# Binding the strand edge of an LTD domain-containing protein

How do you hold on to the edge of a β-strand? Its backbone offers hydrogen bonds, but its side chains need suitable neighbours too, and here they mix greasy surfaces with positive charges. That is the problem posed by our target, an LTD domain-containing protein from Bdelloidea.

Here is the target: MIDDDIDNEELTHTKTVFRRHSKGSVMFSGCSPSGDVIVIDNISSTKSYDLTGWYIERQTDAHSFLRYTFTNNFIIPPWTTIELWSSSAANRTMPNDVEYNQSSKSIEKHQEQQQQQQQQSFVRVKTKLLTWNTGLQWSINRLMDSNGHERAIFTHRTLTSIEQEKEE

And here is our starting minibinder, 69 residues long: MSAFTVEEVKELVKKNPNAKVELYKKDGYWYVDVIFRKDDDDDFELSEYMFPYKTEKEAKKAFEEITSN

Computed backbone of the complex, before any changes:
């Protein structure tokens, strides 16, 4: 009974951390390590944000770098979560291909119905990206406004005891 | 890319008494979630550190570490 507790102490300090930071109400909800989906929230209960010209930059431990730019008058309504699916992941999970255009009117109409029911809105967007790229050990995901200023960041990093000893 | 350990986040919590520390299960993992929120007029900012663990025992240990004096 007593001896089992010692074996678990070292694992809690070396494993994984997800970190995010936002300046404003538009933020990352998640950025999958697999590269299947990136999720953005607007947590404002009252304000819409025009993301047109904003972009996501993603860098991973596979030395990949990717930029995705919001186009076509992309507005995120209040209390709305937008899932940005890679096309490969969307085709795997939604084979009947409901393509969501990046249209603010379609997102706005869906959000209005959800607000009348006092529910948070979820919208799926199938992007033209084949993948967001896999980040097994780490990824850095930045949401940039149209002037190139960082509005949000989401990172993950998985460390092992060996990897912590590799720092110089 | 910097990584934050439980010890480093504990020091941040000590310096910011408004930090919120939560323990919950999501998608097959147990999370210790540390949230720093600044809500000054239109200057909303959020910083958040999420530590996933495979077991509740591991997560509770980290939670106690972060919330202890």
């Amino acid at each position: 009974m007593i001896d089992d507790d010692i074996d678990n102490e070292e694992l809690t300090h070396t494993k994984t951390v997800f970190r995010r930071h936002s300046k404003g109400s538009v933020m990352f909800s998640g950025c999958s390590p697999s590269g299947d989906v990136i999720v953005i929230d607007n947590i404002s209960s009252t304000k819409s944000y025009d993301l047109t010209g904003w972009y996501i930059e993603r860098q991973t431990d596979a030395h990949s770098f990717l930029r995705y730019t919001f186009t076509n008058n992309f507005i995120i309504p209040p209390w709305t979560t937008i899932e940005l699916w890679s096309s490969s992941a969307a085709n795997r999970t939604m084979p009947n291909d409901v393509e969501y255009n990046q249209s603010s009117k379609s997102i706005e109409k869906h959000q209005e119905q959800q607000q009348q029911q006092q529910q948070q809105s979820f919208v799926r967007v199938k992007t033209k990206l084949l993948t967001w790229n896999t980040g097994l050990q780490w990824s850095i995901n930045r949401l940039m406004d149209s002037n190139g200023h960082e509005r949000a960041i989401f990172t993950h990093r998985t460390l092992t005891s060996i990897e912590q000893e590799k720092e110089e | 890319m910097s990584a934050f350990t439980v010890e480093e986040v504990k020091e941040l919590v000590k310096k910011n008494p408004n930090a919120k520390v939560e323990l919950y299960k999501k998608d097959g993992y147990w999370y210790v979630d540390v949230i720093f929120r600044k809500d000054d007029d239109d200057d909303f900012e959020l910083s958040e550190y999420m530590f996933p663990y495979k077991t509740e025992k591991e997560a509770k240990k980290a939670f106690e570490e972060i919330t202890s004096n």

Every structure and outcome we discuss comes from computation, with no assay behind it.

## The strand pairing and the N-terminal loop

The binder lays its third strand alongside target Thr16 through Ser22, with its N-terminal loop nearby. Each candidate is built on the running best, initially the starting design.

We begin with isoleucine in place of Met1, which has no steady contact, and valine in place of Met50, which pairs backbones with target Phe18 and packs against it. Set against the running best, this candidate is predicted to be an equivalent binder. Ile1 reaches target Trp138, Ile140 and Thr155, and Val50 keeps the Phe18 contacts. Added contact need not mean a gain, and we keep neither replacement.

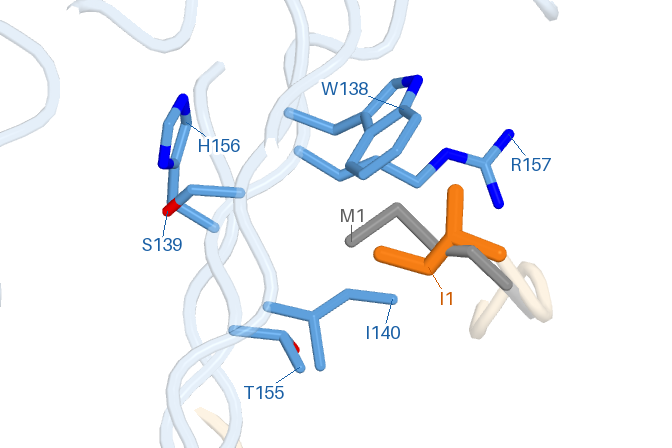
Isoleucine (orange) in place of Met1 (gray), with target residues including Trp138, Ile140 and Thr155 in blue. Throughout, dashed lines are the polar contacts of just the one model drawn; only those that persist from model to model count as bonds in the text.

Now take proline in place of that same unengaged Met1. The predicted interaction is essentially unaffected. The pose shifts, but proline finds no lasting partner either.

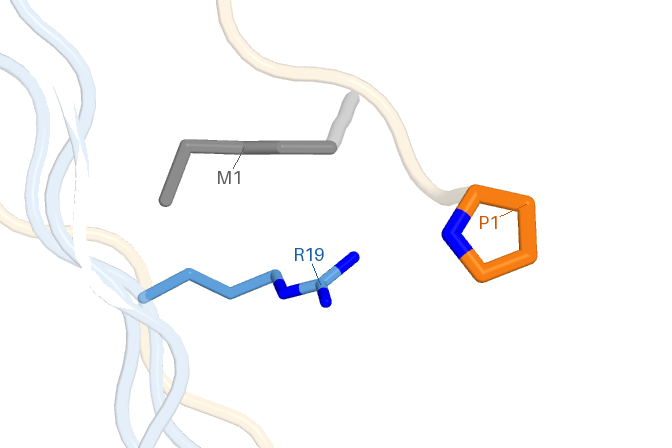
Proline in place of Met1, with target Arg19 and the old binder laid onto the new pose.

Next comes tryptophan in place of Glu48, a mid-strand residue that meets target Arg20 through a backbone hydrogen bond, packing and a salt bridge. Predicted affinity is far lower. The binder cannot be placed with confidence; lost charge pairing and added bulk are both plausible causes.

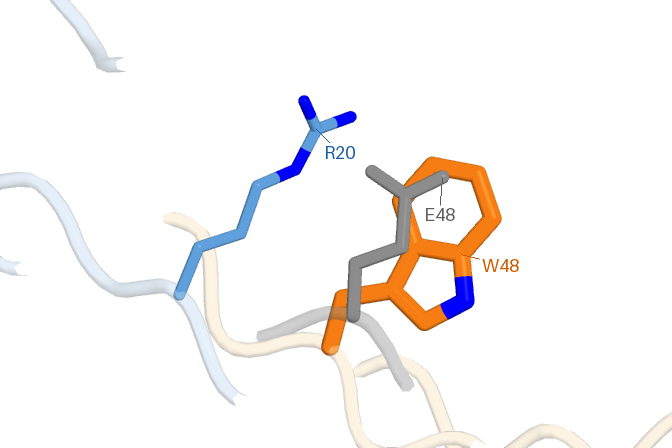
Tryptophan in place of Glu48, with target Arg20.

Further along, we have tyrosine in place of Phe51, which rests on target Val17. The modelled grip is no tighter or looser than before. The ring still meets Val17, so the hydroxyl seems tolerated, and binder Leu46 picks up target Met27 without evident benefit.

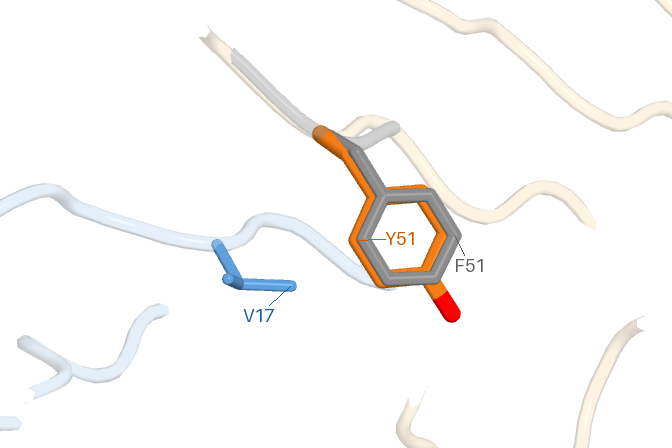
Tyrosine in place of Phe51, with target Val17 and the old binder laid onto the new pose.

## The third strand and the loop leading in

Consider tryptophan in place of Phe44, a loop residue that bonds to the backbone of target Gly24 and nestles against Gly24, Met27 and Ile43. Predicted binding deteriorates sharply. No reliable pose emerges, and perhaps the double ring is too large for this spot.

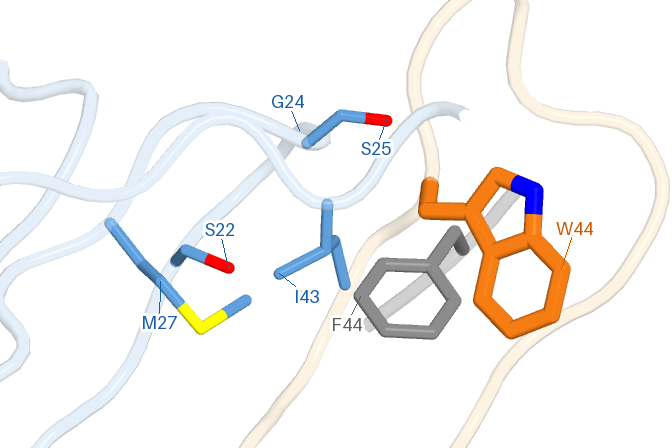
Tryptophan in place of Phe44, with target Gly24, Met27 and Ile43.

Suppose that tryptophan comes with tyrosine in place of Phe4, which touches target Arg19 from the N-terminal loop. Once both are introduced, the binder is predicted to become far weaker. Its placement is again uncertain. Tryptophan alone does as much, so we learn little about the tyrosine.

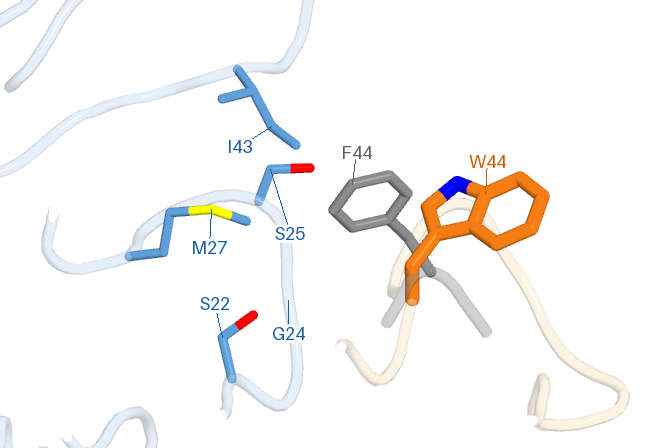
Tryptophan in place of Phe44 in the paired candidate, with target Gly24, Met27 and Ile43.

On the strand, we try glutamine in place of Glu45, which lies against target His21 and Lys23, and leucine in place of Met50, the partner of target Phe18. Against the running best, this is a weaker binder in the prediction. Gln45 keeps Lys23 but loses His21, Leu50 holds Phe18, and binder Phe4 and Pro52 gain target Val17. Removing a negative charge near Lys23 may be the cost, though this pair cannot isolate it.

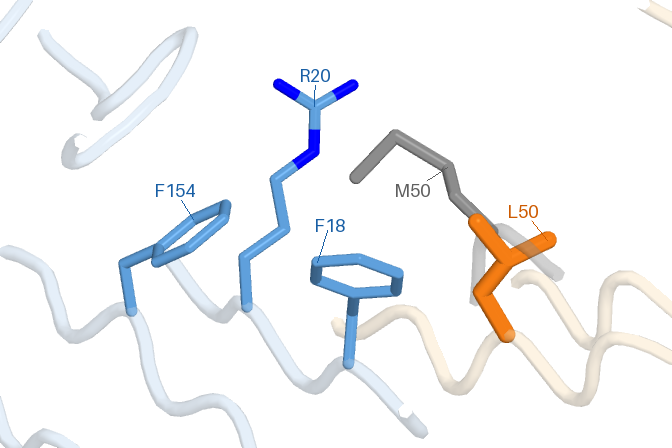
Leucine in place of Met50, with target Phe18, Arg20 and Phe154.

What about aspartate in place of Leu46? This leucine leans on target Arg20 while its backbone bonds to His21 and Ser22. The predicted interaction suffers badly, leaving no trustworthy pose. You might expect an acid to suit arginine, but arginine also has a hydrocarbon stem, which leucine may cover. Aspartate is a poor strand former, too.

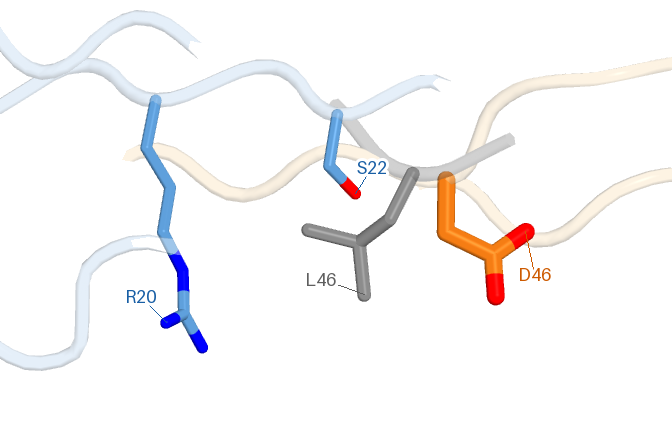
Aspartate in place of Leu46, laid onto the earlier pose, with target Arg20 and Ser22.

Now we pair tyrosine in place of Ala3, a loop residue with no steady partner, with phenylalanine in place of Pro52, which touches target Thr16 and Phe18. Predicted affinity is similar. In a shifted pose, Tyr3 reaches target Arg157 and Leu159. Phe52, having the amide hydrogen that proline lacks, gains a backbone bond to Thr16, but it loses Phe18. Gains and losses may cancel.

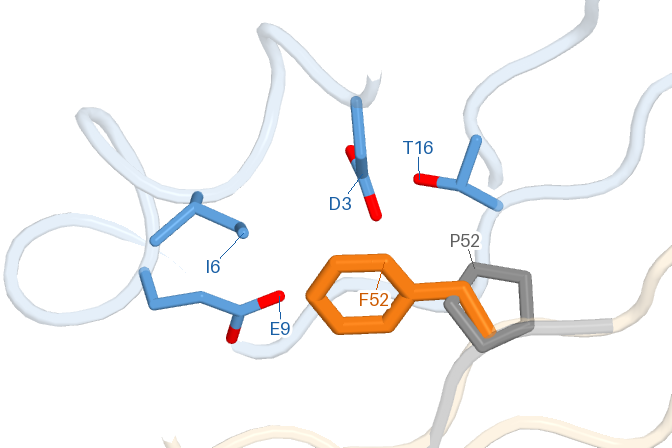
Phenylalanine in place of Pro52, with target Ile6, Glu9 and Thr16 and the old binder laid onto the new pose.

Next, both strand residues that pack against target Arg20 change: glutamine in place of Leu46, and histidine in place of Glu48. The modelled grip is looser than before. The backbone bonds survive and His48 still touches Arg20, but the salt bridge and the leucine's packing are gone. Those side-chain contacts probably add to what strand pairing supplies.

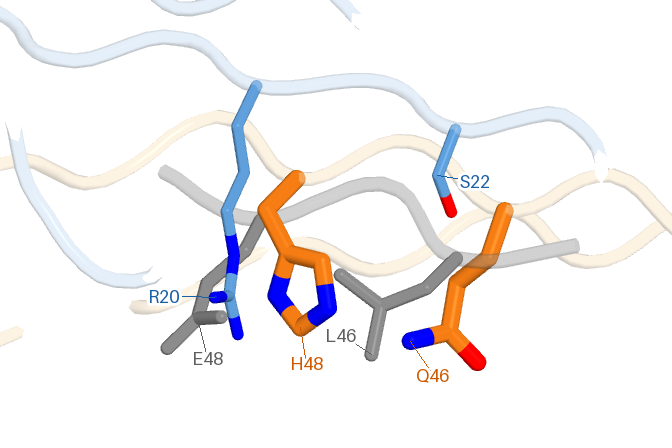
Glutamine in place of Leu46 and histidine in place of Glu48, with target Arg20 and Ser22.

## The N-terminal loop and first helix

Still on the starting design, we put isoleucine in place of Ser2, which only grazes target Arg19. Predicted binding improves, and this becomes the running best. Ile2 packs against target Arg19 and Glu167, and binder Leu46 gains target Met27. The larger nonpolar side chain plausibly buries surface that serine cannot.

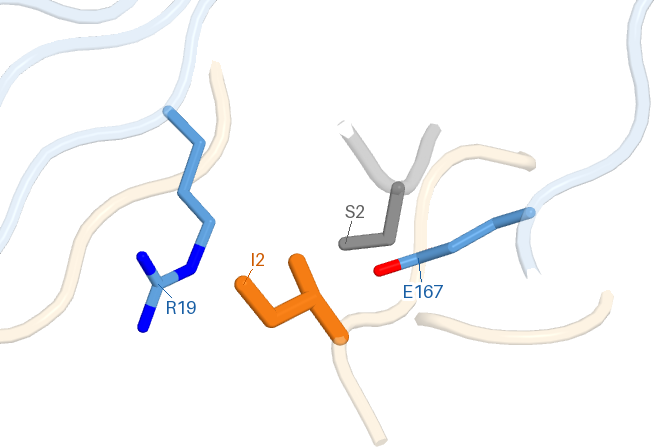
Isoleucine in place of Ser2, with target Arg19 and Glu167 and the old binder laid onto the new pose.

Carrying Ile2 forward, we try lysine in place of Glu7, a helix residue without steady target contact. With this replacement, the binder is expected to become weaker. Lys7 finds no partner either, while binder Glu48 loses its packing on target Arg20. Charge reversal could act at a distance, but the contacts do not establish why.

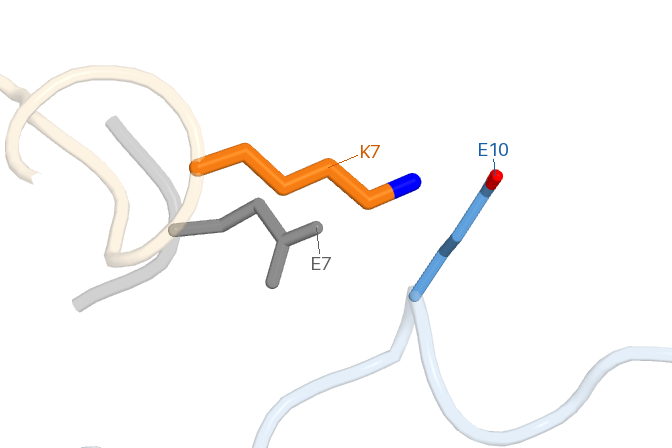
Lysine in place of Glu7, with target Glu10.

## The third strand and its flanks

Here is aspartate in place of Glu48, the salt-bridge partner of target Arg20, with leucine in place of Lys54, an unengaged loop residue. Set against the running best, it is predicted to bind far more weakly. We have no dependable pose to inspect. The shorter acid may reach Arg20 poorly or unsettle the strand, but the leucine could also be responsible.

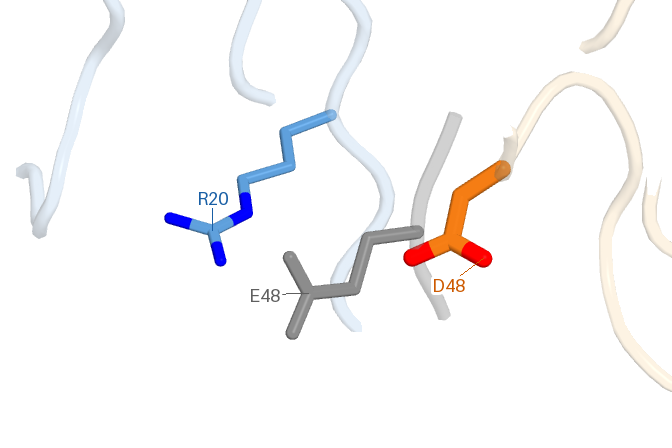
Aspartate in place of Glu48, with target Arg20.

Now take arginine in place of Pro52, beside target Thr16 and Phe18, with isoleucine in place of Glu65, which makes no steady contact from the second helix. The predicted interaction benefits greatly, and both join the running best. Arg52 keeps both packing partners and adds backbone pairing and further hydrogen bonding to Thr16. The pose shifts, bringing binder Ile2 onto target Trp138, Ile140 and Thr155, while Ile65 stays unengaged.

Recall that phenylalanine makes the same backbone bond without a net gain. Arginine's extra bonding and retained Phe18 contact may be the difference, although we cannot separate its effect from that of Ile65.

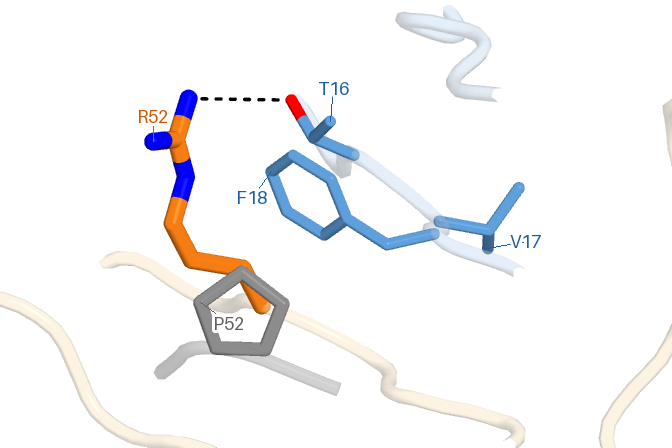
Arginine in place of Pro52, with target Thr16, Val17 and Phe18.

On that design, we put leucine in place of Phe44, which covers target Gly24, Met27 and Ile43, and leucine in place of Met50, opposite target Phe18. Computed affinity is similar. Leu44 keeps Gly24 and Ile43 and trades Met27 for Ser25, while Leu50 holds Phe18. Binder Ala3 loses target Arg157, and binder Leu46 loses target Arg20, so that packing appears dispensable here. Position 44 apparently needs no aromatic ring.

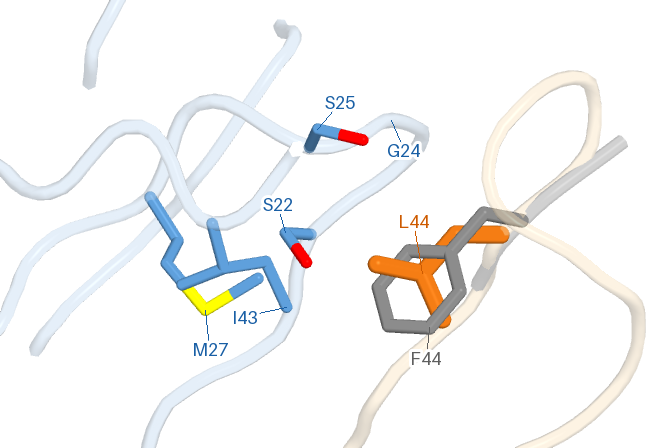
Leucine in place of Phe44, with target Gly24, Ser25, Met27 and Ile43.

With the running best unchanged, we take leucine in place of Met50 alone, again opposite target Phe18. The predicted grip is neither tighter nor looser. The backbone bond and packing persist, suggesting that either nonpolar chain serves. This also points to Gln45 in the earlier paired loss, though the background differs.

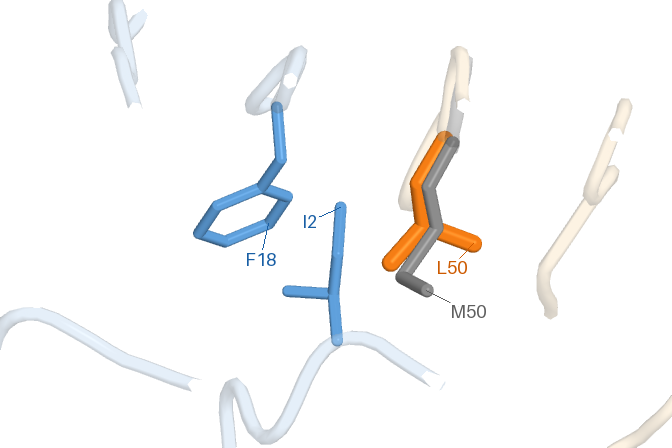
Leucine in place of Met50, with the target's Ile2 and Phe18.

## The whole interface

The best design carries isoleucine in place of Ser2, arginine in place of Pro52 and isoleucine in place of Glu65. It is predicted to bind far better than the start, with a confidently modelled interface.

Its sequence is: MIAFTVEEVKELVKKNPNAKVELYKKDGYWYVDVIFRKDDDDDFELSEYMFRYKTEKEAKKAFEIITSN

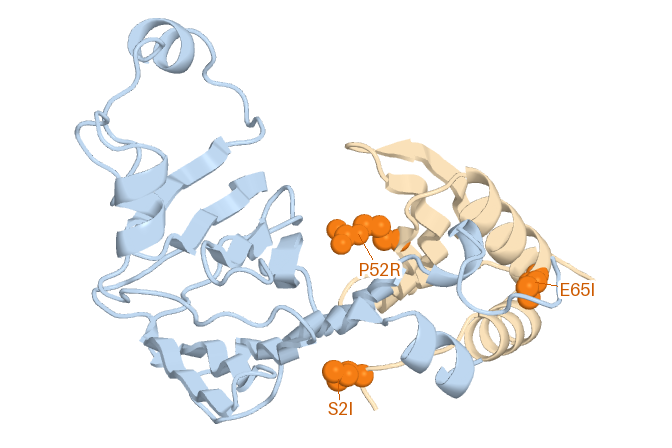
The final complex, with the target pale blue, the binder pale orange and side chains that differ from the start as orange spheres.

So what does this target want? The predictions favor a binder whose residues 44 to 52 pair backbones along target Gly24 to Thr16. They favor phenylalanine or leucine at 44, glutamate probably at 45, and leucine at 46 with glutamate at 48 beside target Arg20. Position 50 accepts methionine, leucine or valine, and 51 accepts phenylalanine or tyrosine. The gains lie at the margins: isoleucine at 2, and arginine at 52 in company with isoleucine at 65.

They disfavor tryptophan at 44 or 48, aspartate at 46 and lysine at 7, and every candidate that gives up Glu48 is predicted to bind more weakly.